# Mutating a nanobody against a TetR family regulator

The nanobody in this study covers a mostly helical surface on a TetR family transcriptional regulator from Actinomycetes. Leucine, valine, phenylalanine and alanine side chains give the site a nonpolar patch, and glutamates, aspartates and arginines surround it with charge. The structures and binding effects described here may be plausible, but all are computed rather than measured.

Target sequence: MTMAKRDTYTPDSLLAVAVEVFNERGYDGTSMEHLSQAAGISKSSIYHHVRGKEELLERAVGRALEGLFAILDEPGAVRGRAIERLEFVTRRTTQVLMAELPYVTLLLRVRGNTRTERLALARRREFDQRMAGLLTAAVAEGDLRADMDVKLATRLLFGMINSLVEWYRPGAGARADEEVAAAVVRLAFDGLRT

Starting nanobody: QVQLVETGGGLVQPGGSLRLSCTASGFTIRYFTTNWVRQAPGKGLEWLSGITGFFGYTYYADSVKGRFTISRDNAKNTLYLQMNSLQPDDTAVYFCAKAPPKKYFDPGEIDAQDYWGQGTQVTVSS

Predicted complex (target, then binder):
């Protein structure tokens, strides 16, 4: 575990430390004292930056959600045949997951015990539904096989993408990351095409 | 194409109120942090207020806290700034701005915004 420098904390650097601790201990299992120890500053100093650990959770999960939902506004997601848009969103989702690994990991682990977590779960379901909508549209347009349950196919596709939180290690470089994203697309879409 | 268009500026007497609107196109406003920033004559940019994407968390500069209220209407893809108790030193061009997707919230980093509107003039005078 790498600790950030004590005397240079900004909201972003405190957030990065908090996410590390949340992912290690679980959000519910993290106290303000745990955050104080990990950040190397007093609880009083943390409270100068944020109102408490729920604000840190909101910021971290919000960052992950903004990154993922931004994909849906990109030209490749809104233009063209549904299969092309689906492939684009799949590739971009994989790329965002790798680029924002700690934050997306936390998003995937929220439990629903707080209002913040319940809202985050609702937004995760919304993103899944947008993907399922693209799958349904691609079947209707004749580009994907019609003999698969769309809900199941969506779940398996996200299972493949989300598995990266268990083994992917940042720092391999942009070319290596693109190869991972391309592999996800190739595995998913060679099995789904008509 | 991403666009932000501010409206609602104008001339108002001291103590008056004004509501600014910022209509977004080319992106979905509820996904991102958006901000209000102003520039008084001969001065630099001053961050005023921000609202976070999905959770709608609001932040204010001390100079406007209690007088200004940020809000948005997601169905209209529009950001608002309600300004009350206006004084002559509130005279400025008011801009709305969109933060980049990877930026969570940073009220002090005006230069890091992705896109800016053209601005709307607010003048507070007798």
């Amino acid at each position: 575990m790498t600790m950030a420098k004590r005397d240079t904390y900004t909201p972003d650097s405190l957030l990065a430390v908090a996410v590390e601790v949340f992912n290690e201990r679980g959000y519910d299992g993290t106290s303000m004292e745990h955050l104080s120890q990990a950040a190397g500053i007093s609880k009083s100093s943390i409270y100068h930056h944020v109102r408490g650990k729920e604000e840190l959770l909101e910021r971290a999960v919000g960052r992950a959600l903004e990154g993922l939902f931004a994909i849906l506004d990109e030209p490749g997601a809104v233009r063209g045949r549904a299969i092309e848009r689906l492939e684009f969103v799949t590739r971009r989702t994989t790329q965002v997951l790798m680029a924002e690994l700690p934050y997306v990991t936390l998003l995937l682990r929220v439990r629903g015990n707080t209002r913040t977590e319940r809202l985050a779960l609702a937004r995760r379901r919304e993103f899944d539904q947008r993907m399922a909508g693209l799958l349904t549209a691609a079947v209707a347009e004749g580009d994907l096989r019609a003999d698969m349950d769309v809900k199941l196919a969506t779940r398996l596709l996200f299972g493949m993408i989300n598995s990266l939180v268990e083994w992917y290690r940042p720092g391999a470089g942009a070319r290596a990351d693109e190869e991972v994203a391309a592999a996800v697309v190739r595995l998913a879409f060679d099995g789904l095409r008509t | 194409q991403v666009q932000l268009v501010e409206t609602g500026g104008g001339l108002v007497q001291p103590g008056g109120s004004l509501r600014l609107s910022c209509t977004a196109s080319g992106f979905t406003i509820r996904y991102f942090t958006t901000n209000w920033v102003r520039q008084a004559p001969g001065k630099g940019l001053e961050w005023l207020s921000g609202i976070t994407g999905f959770f709608g968390y609001t932040y204010y500069a001390d100079s406007v806290k209690g007088r200004f209220t940020i809000s948005r209407d997601n169905a209209k893809n529009t950001l608002y700034l309600q300004m009350n108790s206006l004084q002559p030193d509130d005279t400025a061009v008011y801009f709305c701005a969109k933060a980049p997707p990877k930026k969570y919230f940073d009220p002090g980093e005006i230069d890091a915004q992705d896109y800016w509107g053209q601005g709307t003039q607010v003048t507070v005078s007798s």

Residues are numbered sequentially along each chain, not by an antibody scheme. Mutations are always in the nanobody, whose binding loops are CDR1, CDR2 and CDR3. Each variant is made from and compared with the reference, the best design so far, which is initially the starting nanobody.

## 1. Position 31

Mutating tyrosine 31 to arginine in CDR1 lowers predicted affinity. In the reference, the tyrosine rests against the target's Phe69 and Asp73 and hydrogen-bonds to its Arg130. Arginine removes the ring and may bring a positive charge near Arg130, but the variant has no reliably modelled complex, so repulsion is only an inference.

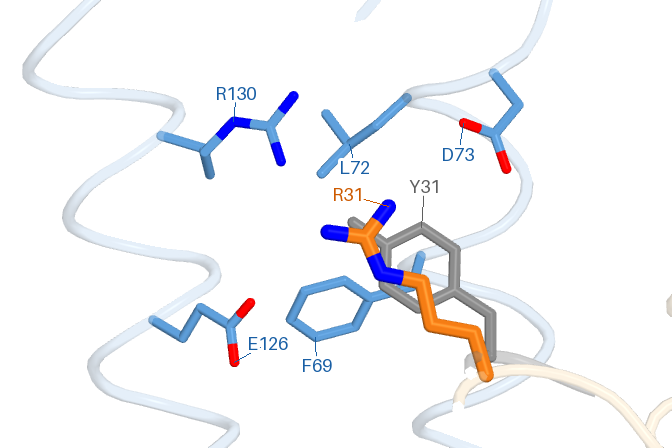
Tyrosine 31 to arginine near target Phe69, Asp73 and Arg130, with the old side chain gray, the new one orange and target residues blue. Throughout, dashed lines are the polar contacts of just the one model drawn; only those that persist from model to model count as bonds in the text.

## 2. Positions 53 and 57

With glycine 53 to methionine and tyrosine 57 to tryptophan, both in CDR2, predicted affinity is lower. Gly53 grazes target Glu66, while Tyr57 lies against target Arg51 and Glu55 and hydrogen-bonds to the arginine. Both mutations add bulk and could crowd the interface. The new contacts are uncertain, and neither mutation can be blamed alone.

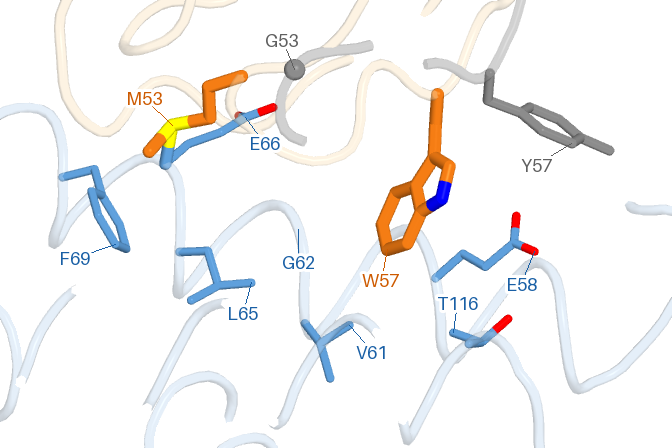
Glycine 53 to methionine and tyrosine 57 to tryptophan, with target Glu58, Gly62, Leu65 and Glu66.

## 3. Position 55

Phenylalanine 55 to tyrosine, in CDR2, gives a lower predicted affinity. The phenylalanine sits on a largely nonpolar surface formed by target Val61, Gly62, Leu65, Thr116 and Leu119. Tyrosine adds only a hydroxyl, but burying one without a hydrogen-bond partner is costly. That is a plausible cause, although the variant cannot be placed with confidence.

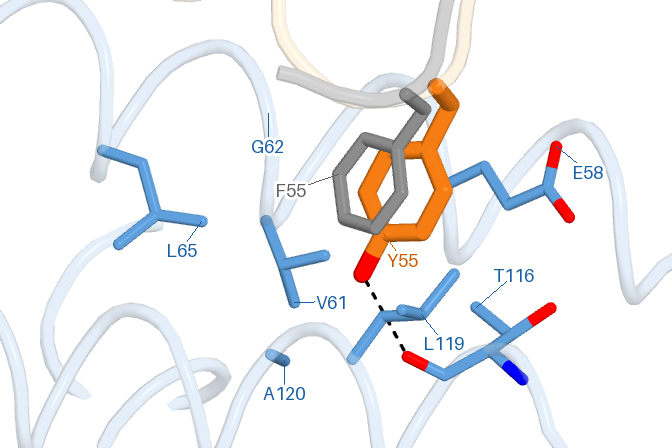
Phenylalanine 55 to tyrosine among target Val61, Leu65, Thr116 and Leu119.

## 4. Positions 33 and 103

Threonine 33 to isoleucine in CDR1 is paired with lysine 103 to proline in CDR3, and predicted affinity is lower. Thr33 only brushes target Glu66, and Lys103 has no lasting contact. With no dependable model of the variant, contacts do not explain the result. Losing a hydroxyl or restricting the loop's backbone could each matter.

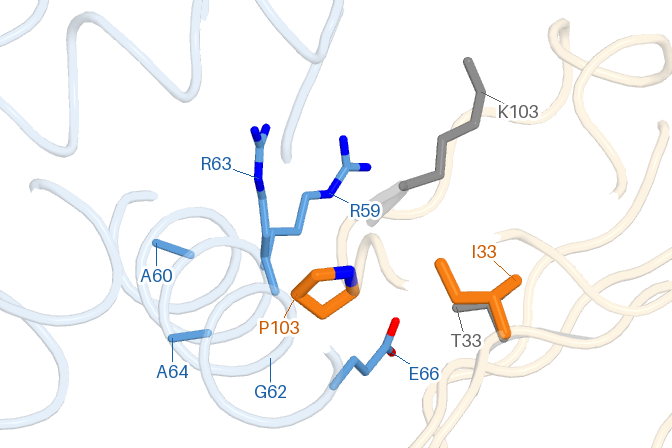
Threonine 33 to isoleucine and lysine 103 to proline, laid onto the reference pose, with target Arg59, Arg63 and Glu66.

## 5. Position 53

Changing glycine 53 to isoleucine lowers predicted affinity. A branched side chain now occupies a CDR2 position that had none, just beside target Glu66, and the resulting binding mode is unclear. Together with the methionine variant, this suggests that space is limited or that the loop needs glycine's backbone freedom.

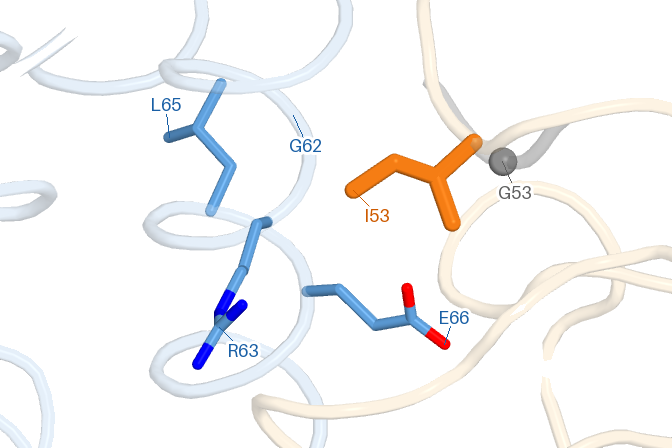
Glycine 53 to isoleucine beside target Gly62, Arg63, Leu65 and Glu66.

## 6. Position 28

For threonine 28 to asparagine in CDR1, predicted affinity is lower. Thr28 hydrogen-bonds to target Asp73 through both backbone and side chain. Asparagine can also donate hydrogen bonds, but its different reach and shape may fit this spot less well. No trustworthy pose is available to check that idea.

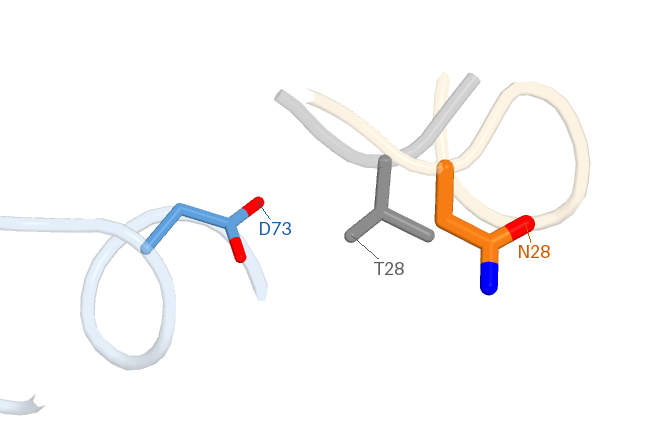
Threonine 28 to asparagine next to target Asp73.

## 7. Position 31

Tyrosine 31 to glutamate results in lower predicted affinity. A carboxylate could in principle pair with target Arg130, the tyrosine's hydrogen-bond partner, but the target's Asp73 and Glu126 are also nearby, and the ring against its Phe69 is gone. The new contacts are unknown. In a patch of mixed charge, one attractive neighbour may not be enough.

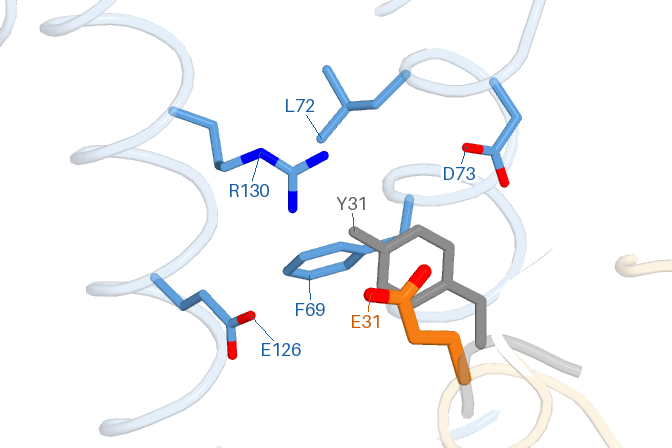
Tyrosine 31 to glutamate, with target Phe69, Asp73, Glu126 and Arg130.

## 8. Positions 28 and 54

Combining threonine 28 to asparagine with phenylalanine 54 to tyrosine lowers predicted affinity. Phe54, in CDR2, nestles among target Leu65, Glu66, Phe69 and Arg123, and the variant yields no convincing complex to compare. Because the mutation at 28 is already unfavorable alone, this result says little about an added hydroxyl at 54.

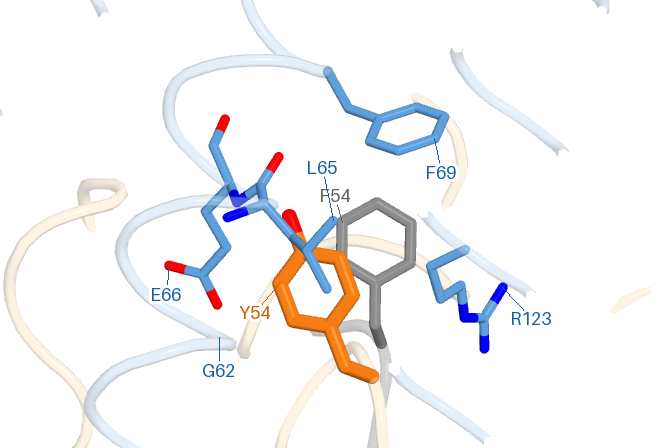
Phenylalanine 54 to tyrosine among target Leu65, Glu66, Phe69 and Arg123.

## 9. Position 31

Mutating tyrosine 31 to glycine leaves predicted affinity lower than that of the reference, still the starting nanobody. Glycine has no side chain to meet target Phe69, Asp73 or Arg130, and it may also make CDR1 more flexible. The modelled complex is too uncertain to tell these effects apart.

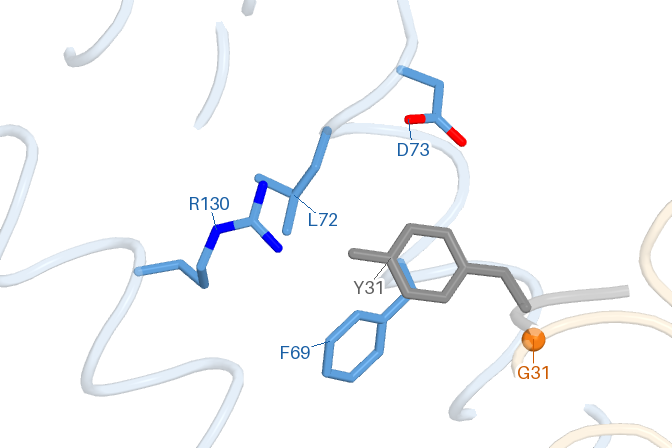
Tyrosine 31 to glycine near target Phe69, Leu72, Asp73 and Arg130.

## 10. Positions 104 and 105

With tyrosine 104 to alanine and phenylalanine 105 to leucine, both in CDR3, predicted affinity is higher. Before, Tyr104 leans on target Arg59 and Phe105 has no stable partner. Afterwards, Ala104 just reaches target Glu66, while Leu105 lies against target Leu15 and Arg59 and makes a backbone hydrogen bond to the arginine. Nanobody Pro101 loses its contact with target Ala70.

The loop appears to resettle so that leucine meets nonpolar surface, though the gain belongs to the pair of mutations. This variant becomes the reference.

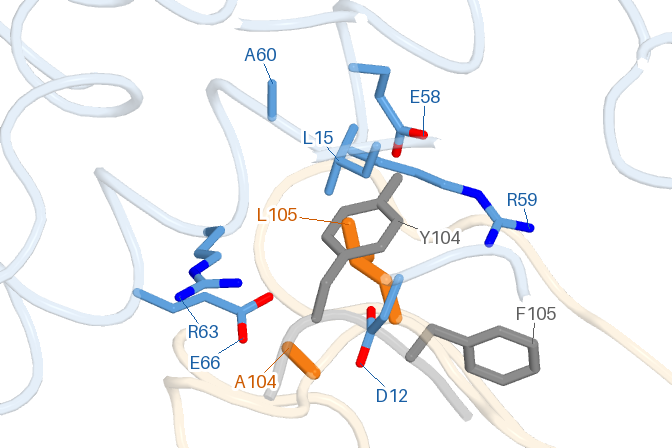
Tyrosine 104 to alanine and phenylalanine 105 to leucine, with target Leu15, Arg59 and Glu66.

## 11. Position 31

Tyrosine 31 to phenylalanine leaves predicted affinity about the same. The ring still meets target Phe69 but loses the contact with Asp73 and the hydrogen bond to Arg130. Elsewhere, nanobody Thr33 gains a hydrogen bond to target Glu66, and nanobody Tyr59 settles against target Glu55. The hydroxyl seems dispensable, or its loss is offset by these contacts. The mutation is not carried forward.

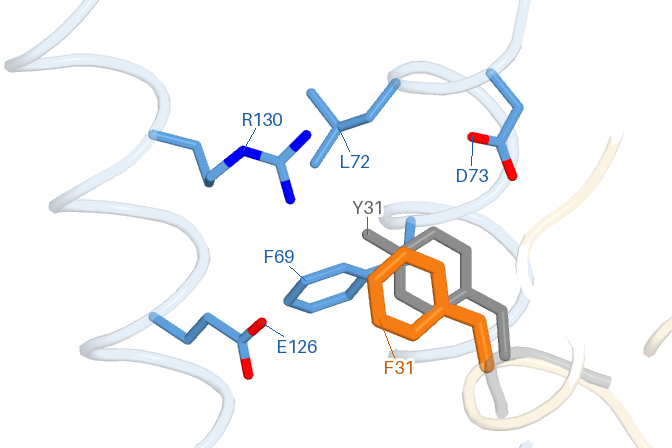
Tyrosine 31 to phenylalanine beside target Phe69, Asp73 and Arg130.

## 12. Positions 28 and 101

Threonine 28 to arginine together with proline 101 to threonine makes predicted affinity much lower. In the reference, Thr28 hydrogen-bonds to target Asp73, and Pro101 in CDR3 sits against target Glu66 and Gly67. Arginine may be too long for the first site, or CDR3 may need proline's rigidity. The variant has no reliable pose, and neither mutation is tested alone.

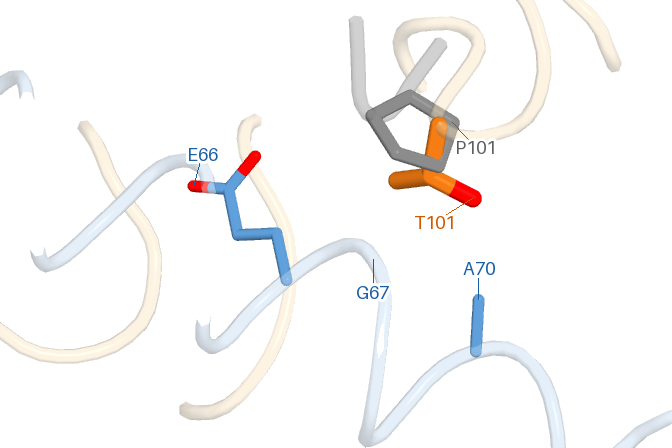
Proline 101 to threonine near target Glu66, Gly67 and Ala70.

## 13. Position 106

After mutating aspartate 106 to leucine in CDR3, predicted affinity is essentially unchanged. The aspartate makes only glancing contact with target Asp12, whereas leucine rests on target Pro11. Trading a like-charge pairing for a nonpolar contact sounds helpful, but this position may contribute little either way. The reference keeps Asp106.

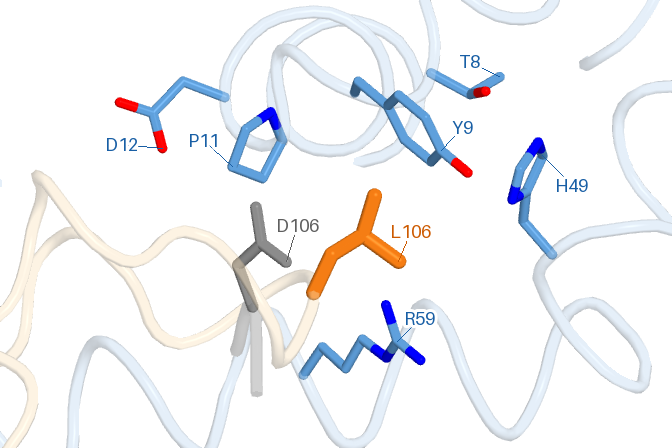
Aspartate 106 to leucine, with target Pro11, Asp12 and Arg59.

## 14. Position 31

Tyrosine 31 to asparagine gives a higher predicted affinity. The tyrosine's packing and its hydrogen bond to target Arg130 disappear, and Asn31 only skims target Glu66 and Phe69. Its neighbours engage instead: nanobody Phe32 now presses against those same residues, and Thr33 makes a backbone hydrogen bond to target Glu66. Meanwhile, nanobody Thr28 loses its hydrogen bonds to target Asp73, and Leu105 loses its backbone bond to target Arg59.

The benefit probably comes from CDR1 reseating. A small, neutral side chain may allow this where charged residues and glycine do not, although those were tested before CDR3 changed. This variant becomes the reference.

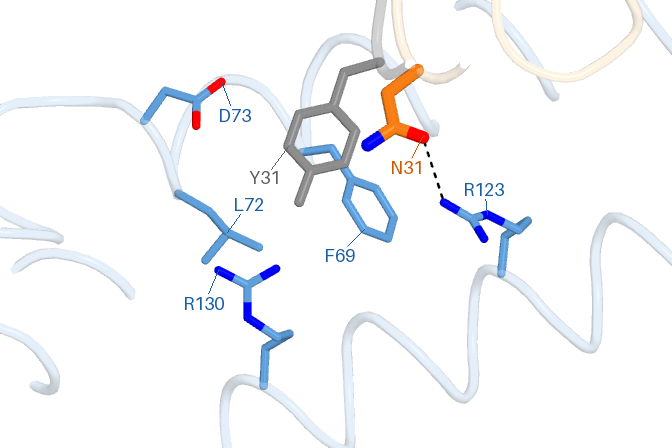
Tyrosine 31 to asparagine near target Phe69, Asp73, Arg123 and Arg130.

## 15. Positions 54 and 55

When phenylalanine 54 to tyrosine is joined by phenylalanine 55 to aspartate, predicted affinity is far lower. In the reference, Phe54 contacts target Leu65, Glu66, Phe69 and Arg123, and Phe55 covers target Glu58, Val61, Gly62, Thr116 and Leu119. Aspartate would put a negative charge on a mostly nonpolar surface beside a glutamate. This fits the earlier loss with tyrosine at 55, but the new arrangement is unresolved and position 54 may share the blame.

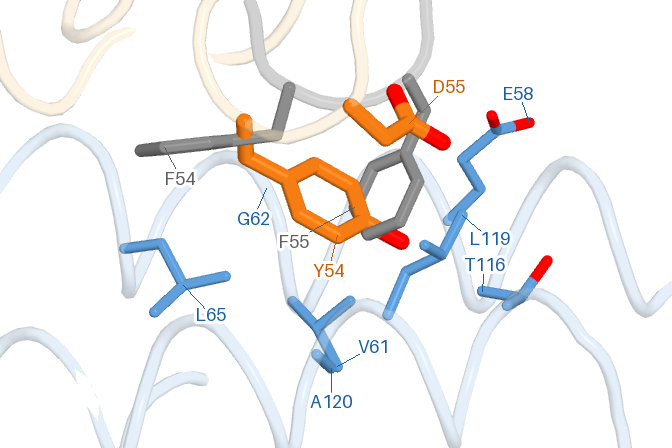
Phenylalanine 54 to tyrosine and phenylalanine 55 to aspartate, with target Glu58, Val61, Leu65 and Leu119.

## 16. Position 57

Changing tyrosine 57 to serine in CDR2 makes predicted affinity much higher. In the current reference, the tyrosine lies against target Glu55 and Glu58 and hydrogen-bonds to Glu58. Serine keeps that hydrogen bond and gives up the packing. A compact hydroxyl donor may let the loop sit more comfortably while leaving the glutamates better exposed to water. The mutation is kept.

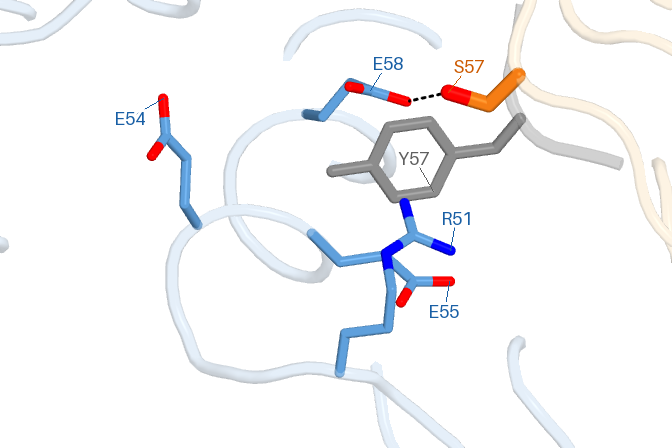
Tyrosine 57 to serine beside target Arg51, Glu54, Glu55 and Glu58.

## The resulting design

Variant 16 is the best overall, with a predicted affinity much higher than the starting nanobody's. It carries tyrosine 31 to asparagine, tyrosine 57 to serine, tyrosine 104 to alanine and phenylalanine 105 to leucine, and its interface is modelled with confidence.

Final sequence: QVQLVETGGGLVQPGGSLRLSCTASGFTIRNFTTNWVRQAPGKGLEWLSGITGFFGSTYYADSVKGRFTISRDNAKNTLYLQMNSLQPDDTAVYFCAKAPPKKALDPGEIDAQDYWGQGTQVTVSS

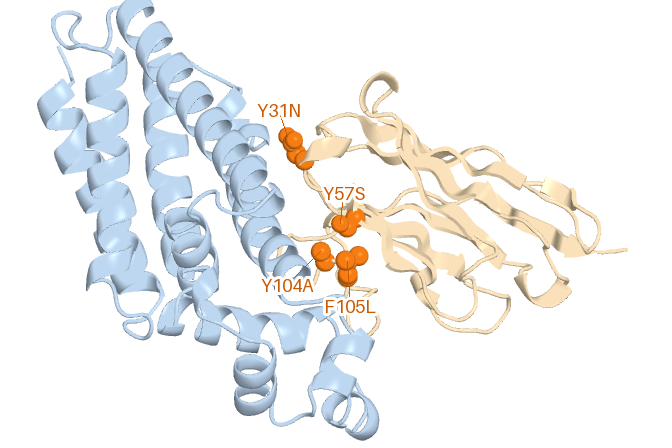
The whole final complex, with the target pale blue, the nanobody pale orange and side chains that differ from the start as orange spheres.

## What this target wants from a binder

The predictions favor an aromatic core. Nanobody Phe54 and Phe55 cover the target's patch around Val61, Leu65, Phe69 and Leu119, and nanobody Phe32 extends that cover to target Ala70. Polar contacts surround the core: nanobody Thr33 and Gly53 hydrogen-bond to target Glu66, Ser57 to target Glu58 and Tyr59 to target Glu55, while nanobody Arg30 forms a salt bridge with target Glu126.

Outside the core, the predictions favor several smaller side chains: a neutral amide at nanobody position 31, a short hydroxyl at 57, and alanine with leucine at 104 and 105. That pair may act through loop shape, since in the final model CDR3 packs through Pro101, Lys102 and Lys103 rather than Leu105.

They disfavor bulk at nanobody position 53, added polarity at 55, asparagine at 28 and, at least in the starting design, charge or glycine at 31. Replacing Phe54, Thr33, Pro101 or Lys103 is tested only in paired mutations, all with lower predicted affinity, so keeping them is the cautious choice.